# Fitting a minibinder to a HipA subdomain

How can a small protein cover exposed hydrophobic side chains while also satisfying the acidic groups and backbone carbonyls beside them? That is the problem posed by this site on a bacterial HipA N-terminal subdomain 1 domain-containing protein. All structures and binding effects here are computed, not measured.

Target sequence: MEEEALRAEVRCLEKKAGVLTKSREGFEFVYDPAYLADPEARPISLSMPLRSQKYESSRLFSFFDGLLPEGWLLELICATAKIDKNDKFRLLLHTGRDPIGAVSVRPLERNRP

Starting binder, 83 residues: PSEEERERERKYRPIKVSRKELDELQDKAKKLYAKYKKLPEKYAPLLKRFIRALVIIERAKRNGGRLFVGAIDKVRKLIEENQ

Predicted complex (target, then binder):
């Protein structure tokens, strides 16, 4: 059975902090175990404290949702990049490599066993 | 500290940029985008860079003008290089 999950590497201060996954059921975020073991690690957001258990939501987590373009810029990006304005995961990947703060988001290669 | 460590410290140093400066940068980026949109397709990669700069500026405006030095320097350099 083939899964069409999309994955993104989430970095904090250029360290891999975790993986954000989009599937039919919604979104998952999991902190990287090595990141959690670092005593200087910071959570990516106050709304997503450090923990080993995954986060699950039917909607994009509010921290990431706040990174998306809006208004005229959203329309420009959707038109030029041919992205559906409701496809928040693709919008996040399109705009997430150039952070204004500690957290950046970039595509994770699809590798299947 | 190593040179790589000093570079990371500069890149991730927080600053606050005034709303006035952000508005000016946004206006310049929009004008450059409109200018280069009229030019041949070979300029398409540059148009993408202006869009990325506009994303950074909008995010900074929504964050009270707060962003990392590396982010605002990228925007300023792009705009200056293409005027």
């Amino acid at each position: 059975m083939e899964e069409e999950a999309l994955r993104a590497e989430v970095r904090c201060l250029e360290k891999k902090a975790g993986v954000l996954t989009k599937s039919r059921e919604g979104f998952e975020f999991v902190y990287d175990p090595a990141y959690l073991a670092d005593p200087e690690a910071r959570p990516i957001s106050l709304s997503m404290p450090l923990r080993s258990q995954k986060y699950e939501s039917s909607r994009l987590f509010s921290f990431f949702d706040g990174l998306l373009p809006e208004g005229w810029l959203l329309e420009l990006i959707c038109a030029t990049a041919k992205i559906d304005k409701n496809d928040k995961f693709r919008l996040l990947l399109h705009t997430g490599r150039d952070p204004i703060g500690a957290v950046s988001v970039r595509p994770l290669e699809r590798n299947r066993p | 500290p190593s040179e790589e460590e000093r570079e990371r410290e500069r890149k991730y140093r927080p600053i606050k940029v005034s709303r006035k400066e952000l508005d000016e940068l946004q206006d310049k980026a929009k004008k450059l985008y409109a200018k280069y949109k009229k030019l041949p397709e070979k300029y398409a990669p540059l148009l993408k860079r202006f869009i990325r700069a506009l994303v950074i500026i909008e995010r900074a405006k929504r964050n009270g003008g707060r962003l990392f030095v590396g982010a605002i320097d990228k925007v300023r350099k792009l705009i200056e290089e293409n005027q």

Each round changes the baseline, the best design so far, and its changes carry forward only if the variant ranks higher. "Position" always refers to the binder.

## Round 1

The binder's R62 hydrogen-bonds to the backbone of target G66 and L68, and packs against target E70 in a salt bridge. Is R to K at position 62 expected to strengthen binding?

Prediction: Yes, it strengthens binding and sets a new baseline. Lysine keeps the hydrogen bonds and salt bridge but loses the packing, so the contacts alone do not explain the gain.

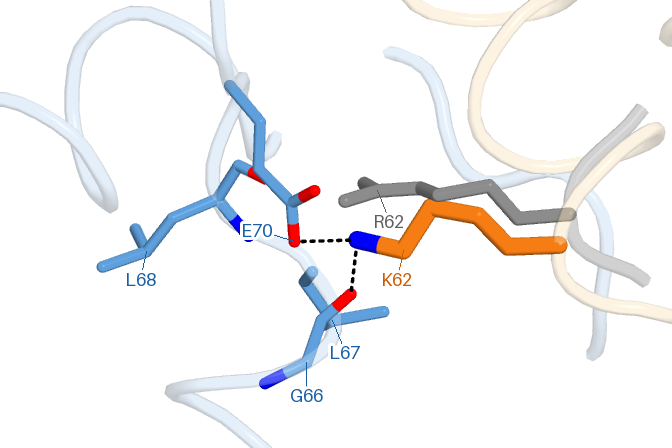
R to K at position 62, with the old side chain gray, the new one orange, and target G66, L67, L68 and E70 blue. In every panel, a dashed line is a polar contact in that particular model; the text counts only contacts that most of the models share.

## Round 2

In this baseline, binder Q26 has no stable contact, while V55 rests on target L73 and T95. Would Q to M at position 26 with V to N at position 55 make a stronger or weaker candidate?

Prediction: Weaker, it seems. Methionine reaches target W72 and asparagine keeps valine's partners, but positions 51, 54 and 58 lose contacts. A polar amide may suit this hydrophobic patch poorly, though neither change is tested alone.

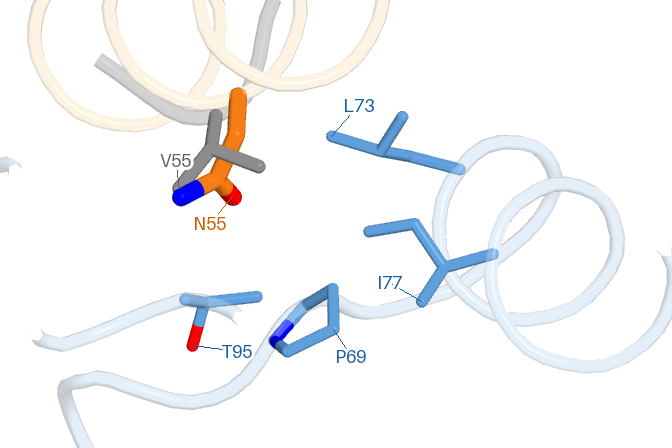
V to N at position 55, near target L73, I77 and T95.

## Round 3

The binder's L54 lies against target W72 and L73. Does L to F at position 54 enhance modelled affinity over the baseline?

Prediction: Yes, affinity is enhanced, and the change stays. Phenylalanine keeps both partners and adds target L76, probably covering this hydrophobic helix face more fully.

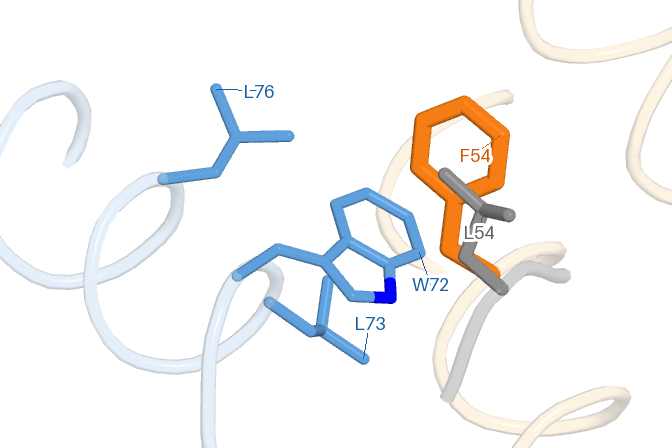
L to F at position 54, with target W72, L73 and L76.

## Round 4

Binder Y12 touches target L13 and hydrogen-bonds to E14. Binder R59 hydrogen-bonds to target L67, T95 and D98 and leans on I100. Is computed binding lower or higher after Y to R at position 12 and R to K at position 59?

Prediction: Higher, so both enter the baseline. The new arginine touches only target L13, while lysine retains I100 and the bonds to the T95 and D98 backbone. These sparser contacts do not explain the gain, and neither change can take sole credit.

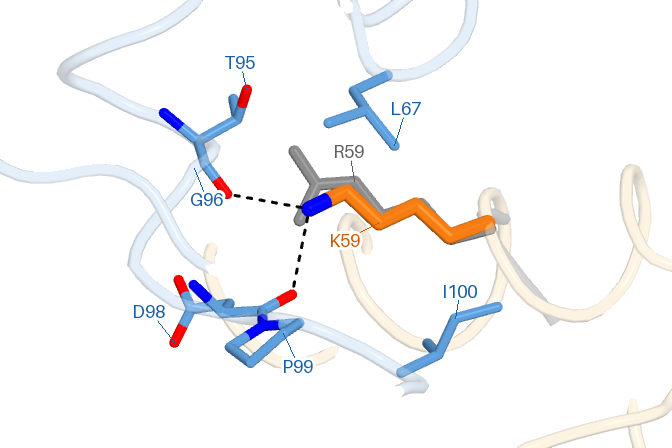
R to K at position 59, near target L67, T95, D98 and I100.

## Round 5

Binder F68 nestles among target L13, I100, G101 and A102, pairing backbone to backbone with I100. What happens to predicted binding with F to S at position 68?

Prediction: It likely drops sharply. Serine holds no lasting contact, not even the backbone bond, which suggests that the ring anchors this binder strand against the target loop.

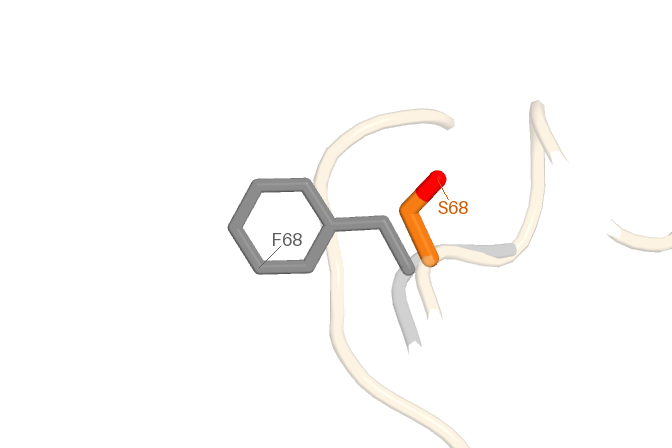
F to S at position 68, with the old binder superimposed on the new pose.

## Round 6

Binder Q26 only grazes target W72. Is Q to I at position 26 expected to improve binding, or to be a liability?

Prediction: Neither; it's neutral, and the baseline stands. Isoleucine settles against target W72, but binder E58 loses its hydrogen bond to that ring, so the effects may cancel.

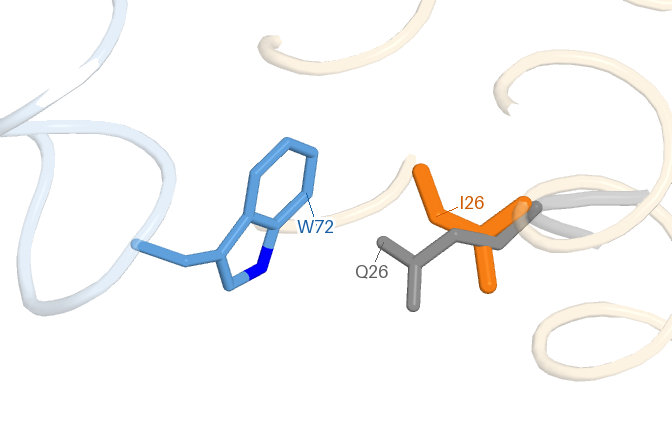
Q to I at position 26, beside target W72.

## Round 7

Binder L39 sits in a loop with no regular target partner. Does L to D at position 39 strengthen modelled binding?

Prediction: No, binding stays about the same. Aspartate finds no partner either, and its charge presumably faces water.

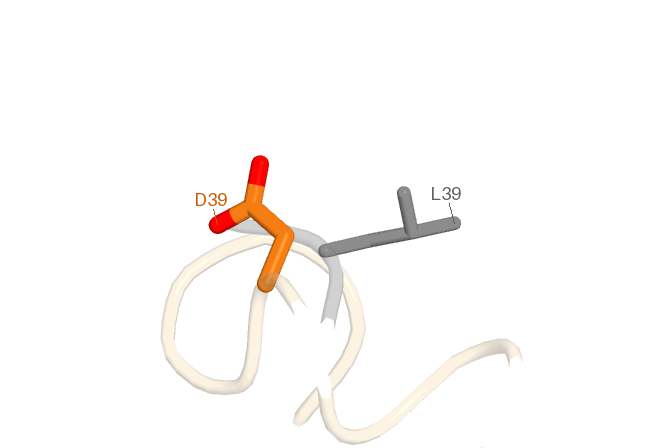
L to D at position 39, with no target residue nearby.

## Round 8

Binder I56 rests on target D98 and I100, while binder E58 touches target L73 and hydrogen-bonds to W72. Would I to Y at position 56 with E to V at position 58 make a stronger or weaker candidate?

Prediction: Much weaker, it seems. Tyrosine keeps isoleucine's partners, valine retains only target L73, and positions 51, 52 and 68 lose contacts. The bulky ring may unseat the helix, though valine could share the blame.

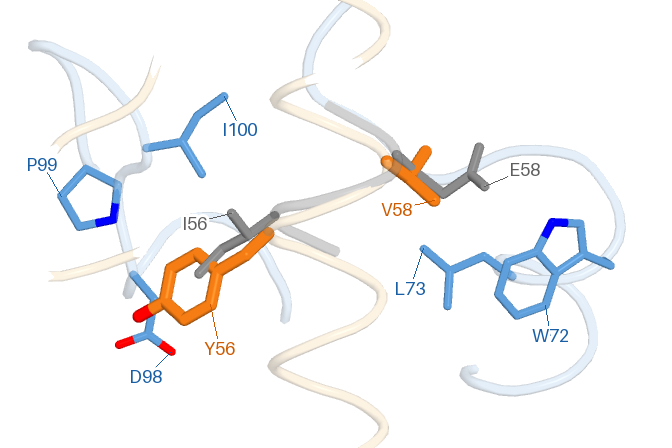
I to Y at position 56 and E to V at position 58, with target W72, L73, D98 and I100.

## Round 9

Binder E58 hydrogen-bonds to target W72, and binder K62 engages target G66, L68 and E70. Do E to Q at position 58 and K to R at position 62 enhance computed affinity?

Prediction: No, it is comparable. Glutamine bonds to the target's E70 backbone instead, while arginine keeps L68 and E70 but loses G66. One set of polar contacts seems to substitute for another.

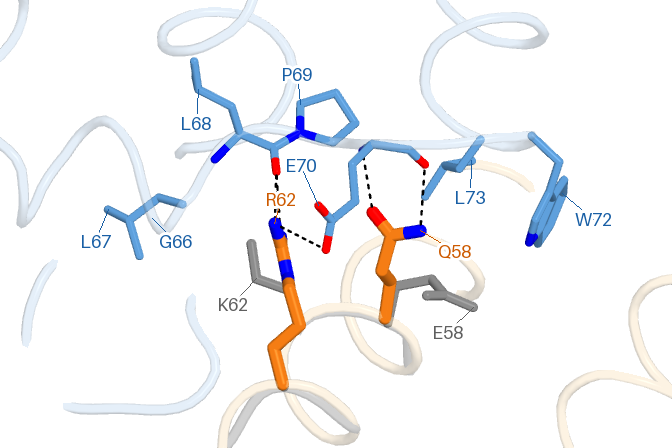
E to Q at position 58 and K to R at position 62, with target G66, L68, E70 and W72.

## Round 10

Binder E58 meets target W72 and L73, and binder N63 touches target I100. Is modelled binding lower or higher after E to F at position 58 and N to L at position 63?

Prediction: Lower. Phenylalanine spreads over target L68, P69, E70 and L73, and leucine keeps I100. The ring may cover polar groups without satisfying them, although leucine's role is unresolved.

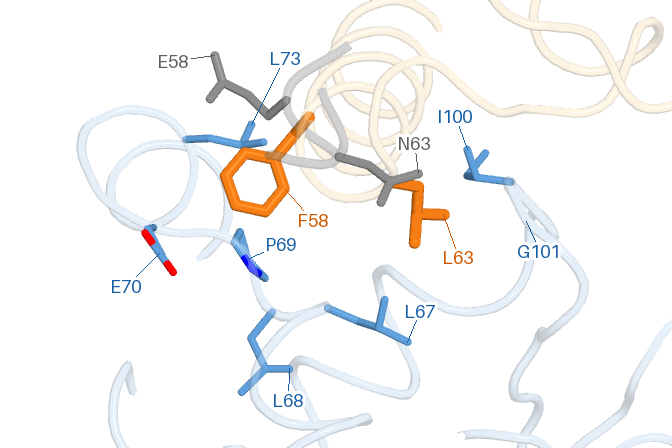
E to F at position 58 and N to L at position 63, with target L68, P69, E70, L73 and I100.

## Round 11

Binder I51 fits against target L76, I77 and T80. What happens to predicted binding with I to Y at position 51?

Prediction: It likely falls steeply. Tyrosine trades target T80 for a hydrogen bond to H94, while positions 33, 54 and 56 lose packing. It is probably too large to let its neighbours sit properly.

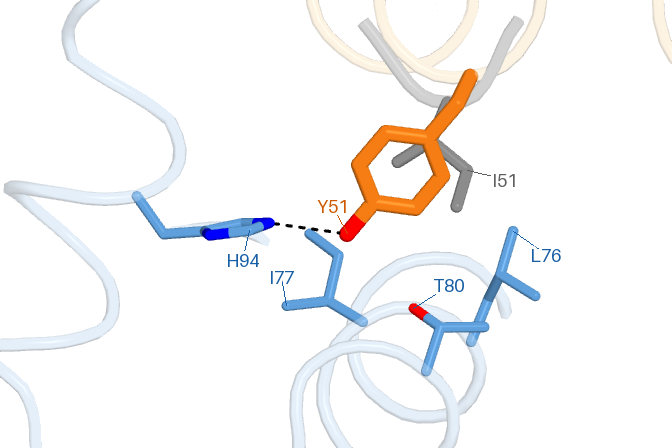
I to Y at position 51, with target L76, I77, T80 and H94.

## Round 12

Binder A60 just brushes target I100. Does A to E at position 60 improve computed binding, or is it a liability?

Prediction: It's a serious liability. Glutamate gains no stable partner, and positions 52, 59 and 63 lose contacts with target D98 or I100. Its bulk, or its charge near an acidic residue, may push the loop away.

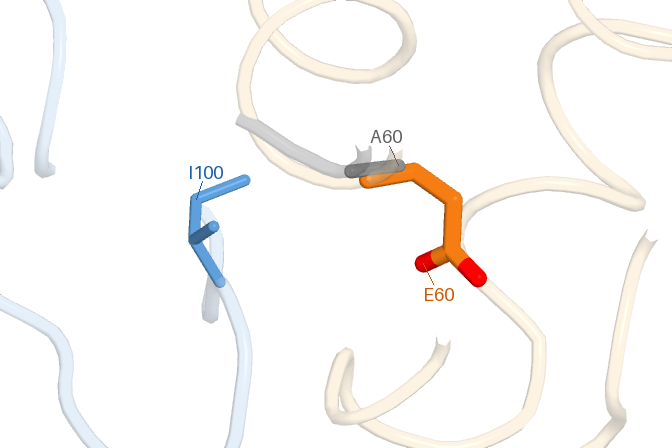
A to E at position 60, beside target I100.

## Round 13

Binder N63 also lies against target I100. Is N to E at position 63 expected to strengthen binding?

Prediction: No, binding stays about the same. Glutamate preserves that contact, perhaps because its charge can remain in water here.

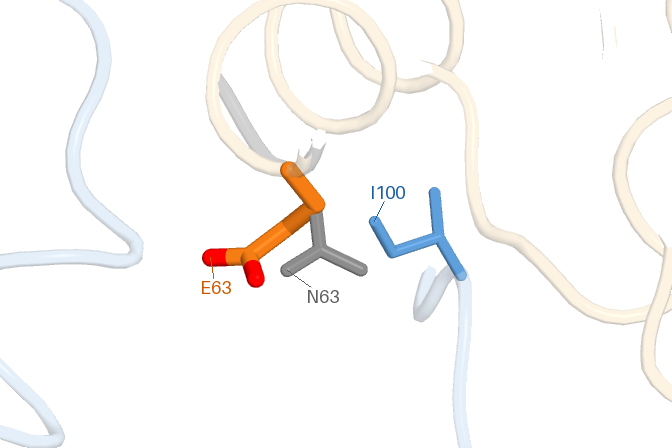
N to E at position 63, beside target I100.

## Round 14

Binder E58 contacts target W72 and L73, and the binder's L67 presses on target I100. Would E to Q at position 58 with L to I at position 67 make a stronger or weaker candidate?

Prediction: Neither; it seems equivalent. Glutamine again bonds to the target's E70 backbone, and isoleucine keeps I100. Similar side-chain sizes probably preserve the fit.

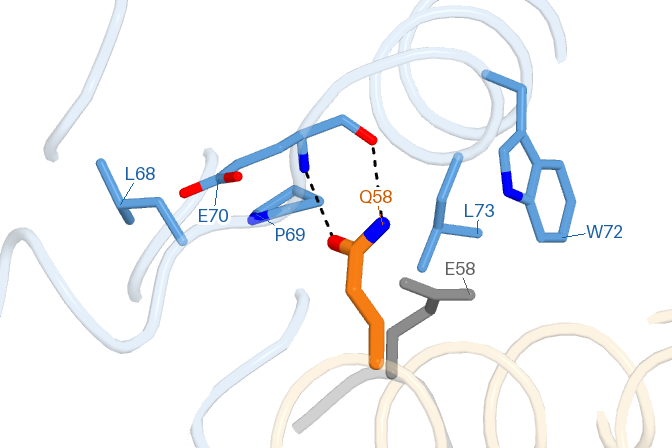
E to Q at position 58, with target E70, W72 and L73.

## Round 15

The baseline's L67 still rests on target I100. Does L to F at position 67 enhance modelled affinity?

Prediction: No, it is greatly diminished. The ring merely skims target G101, and binder F68 loses both its backbone bond to target I100 and its contact with A102. The added bulk apparently displaces the strand.

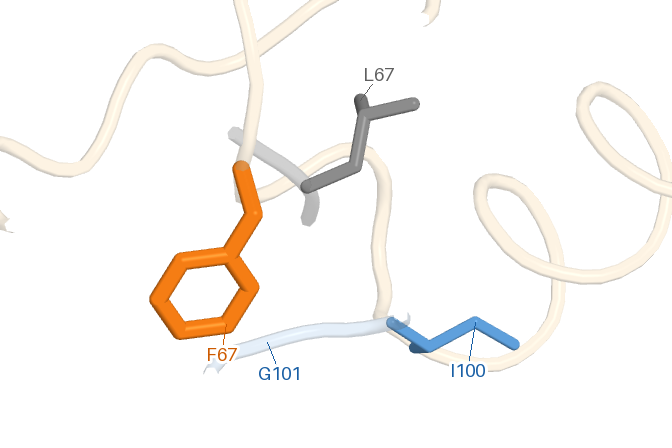
L to F at position 67, with target I100 and G101.

## Round 16

Binder I56 spans target D98 and I100. Is predicted binding lower or higher after I to R at position 56?

Prediction: Lower. Arginine forms a salt bridge with target D98, but positions 56 and 67 both let go of target I100. The charge pair seems not to repay the lost hydrophobic packing.

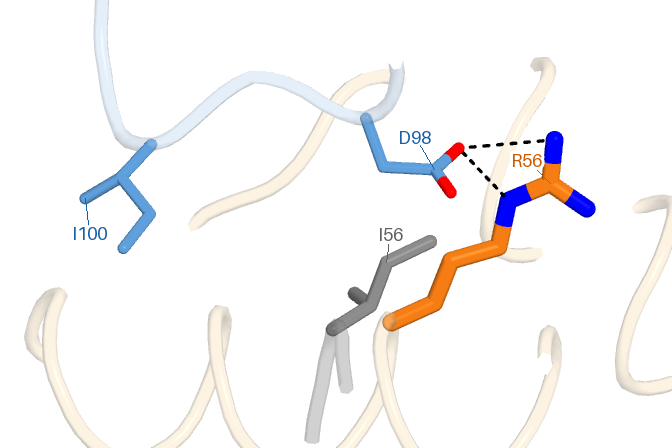
I to R at position 56, with target D98 and I100.

## Round 17

Binder F54 covers target W72, L73 and L76. Does F to V at position 54 improve computed binding, or is it a liability?

Prediction: It's a major liability. Valine misses target L76, and binder E58 loses hold of target W72. Together with round 3, this suggests that the spot needs a large hydrophobic side chain.

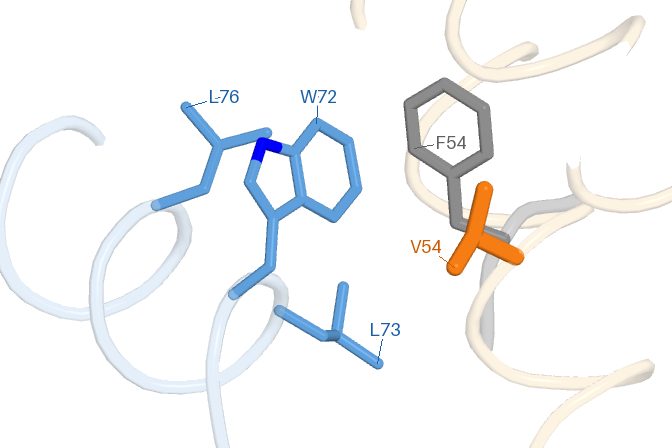
F to V at position 54, with target W72, L73 and L76.

## What this target wants

The best design is the round 4 baseline, carrying R12, F54, K59 and K62. It ranks far above the start, and its interface is predicted with confidence.

Final binder: PSEEERERERKRRPIKVSRKELDELQDKAKKLYAKYKKLPEKYAPLLKRFIRAFVIIEKAKKNGGRLFVGAIDKVRKLIEENQ

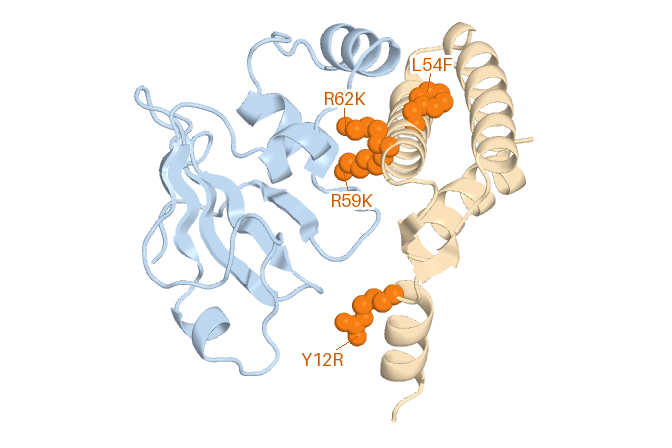
The final complex, with the target pale blue, the binder pale orange, and side chains that differ from the start as orange spheres.

The predictions favor two hydrophobic anchors. Around the target's helical face of W72, L73 and L76, they prefer phenylalanine at position 54, isoleucine at 51 and probably valine at 55. Around target I100, they prefer phenylalanine at position 68, aliphatic side chains at 56 and 67, and a small alanine at 60.

Between the anchors, lysines at positions 59 and 62 hydrogen-bond to the target backbone, though only the latter is tested alone. Position 58 seems best kept polar, judging from paired changes, while positions 26, 39 and 63 tolerate some variation.

The predictions argue against shrinking either phenylalanine, placing aromatic rings at position 51 or 67, or adding large charged side chains at 56 or 60. Here, a new hydrogen bond or salt bridge is not expected to make up for disrupted packing.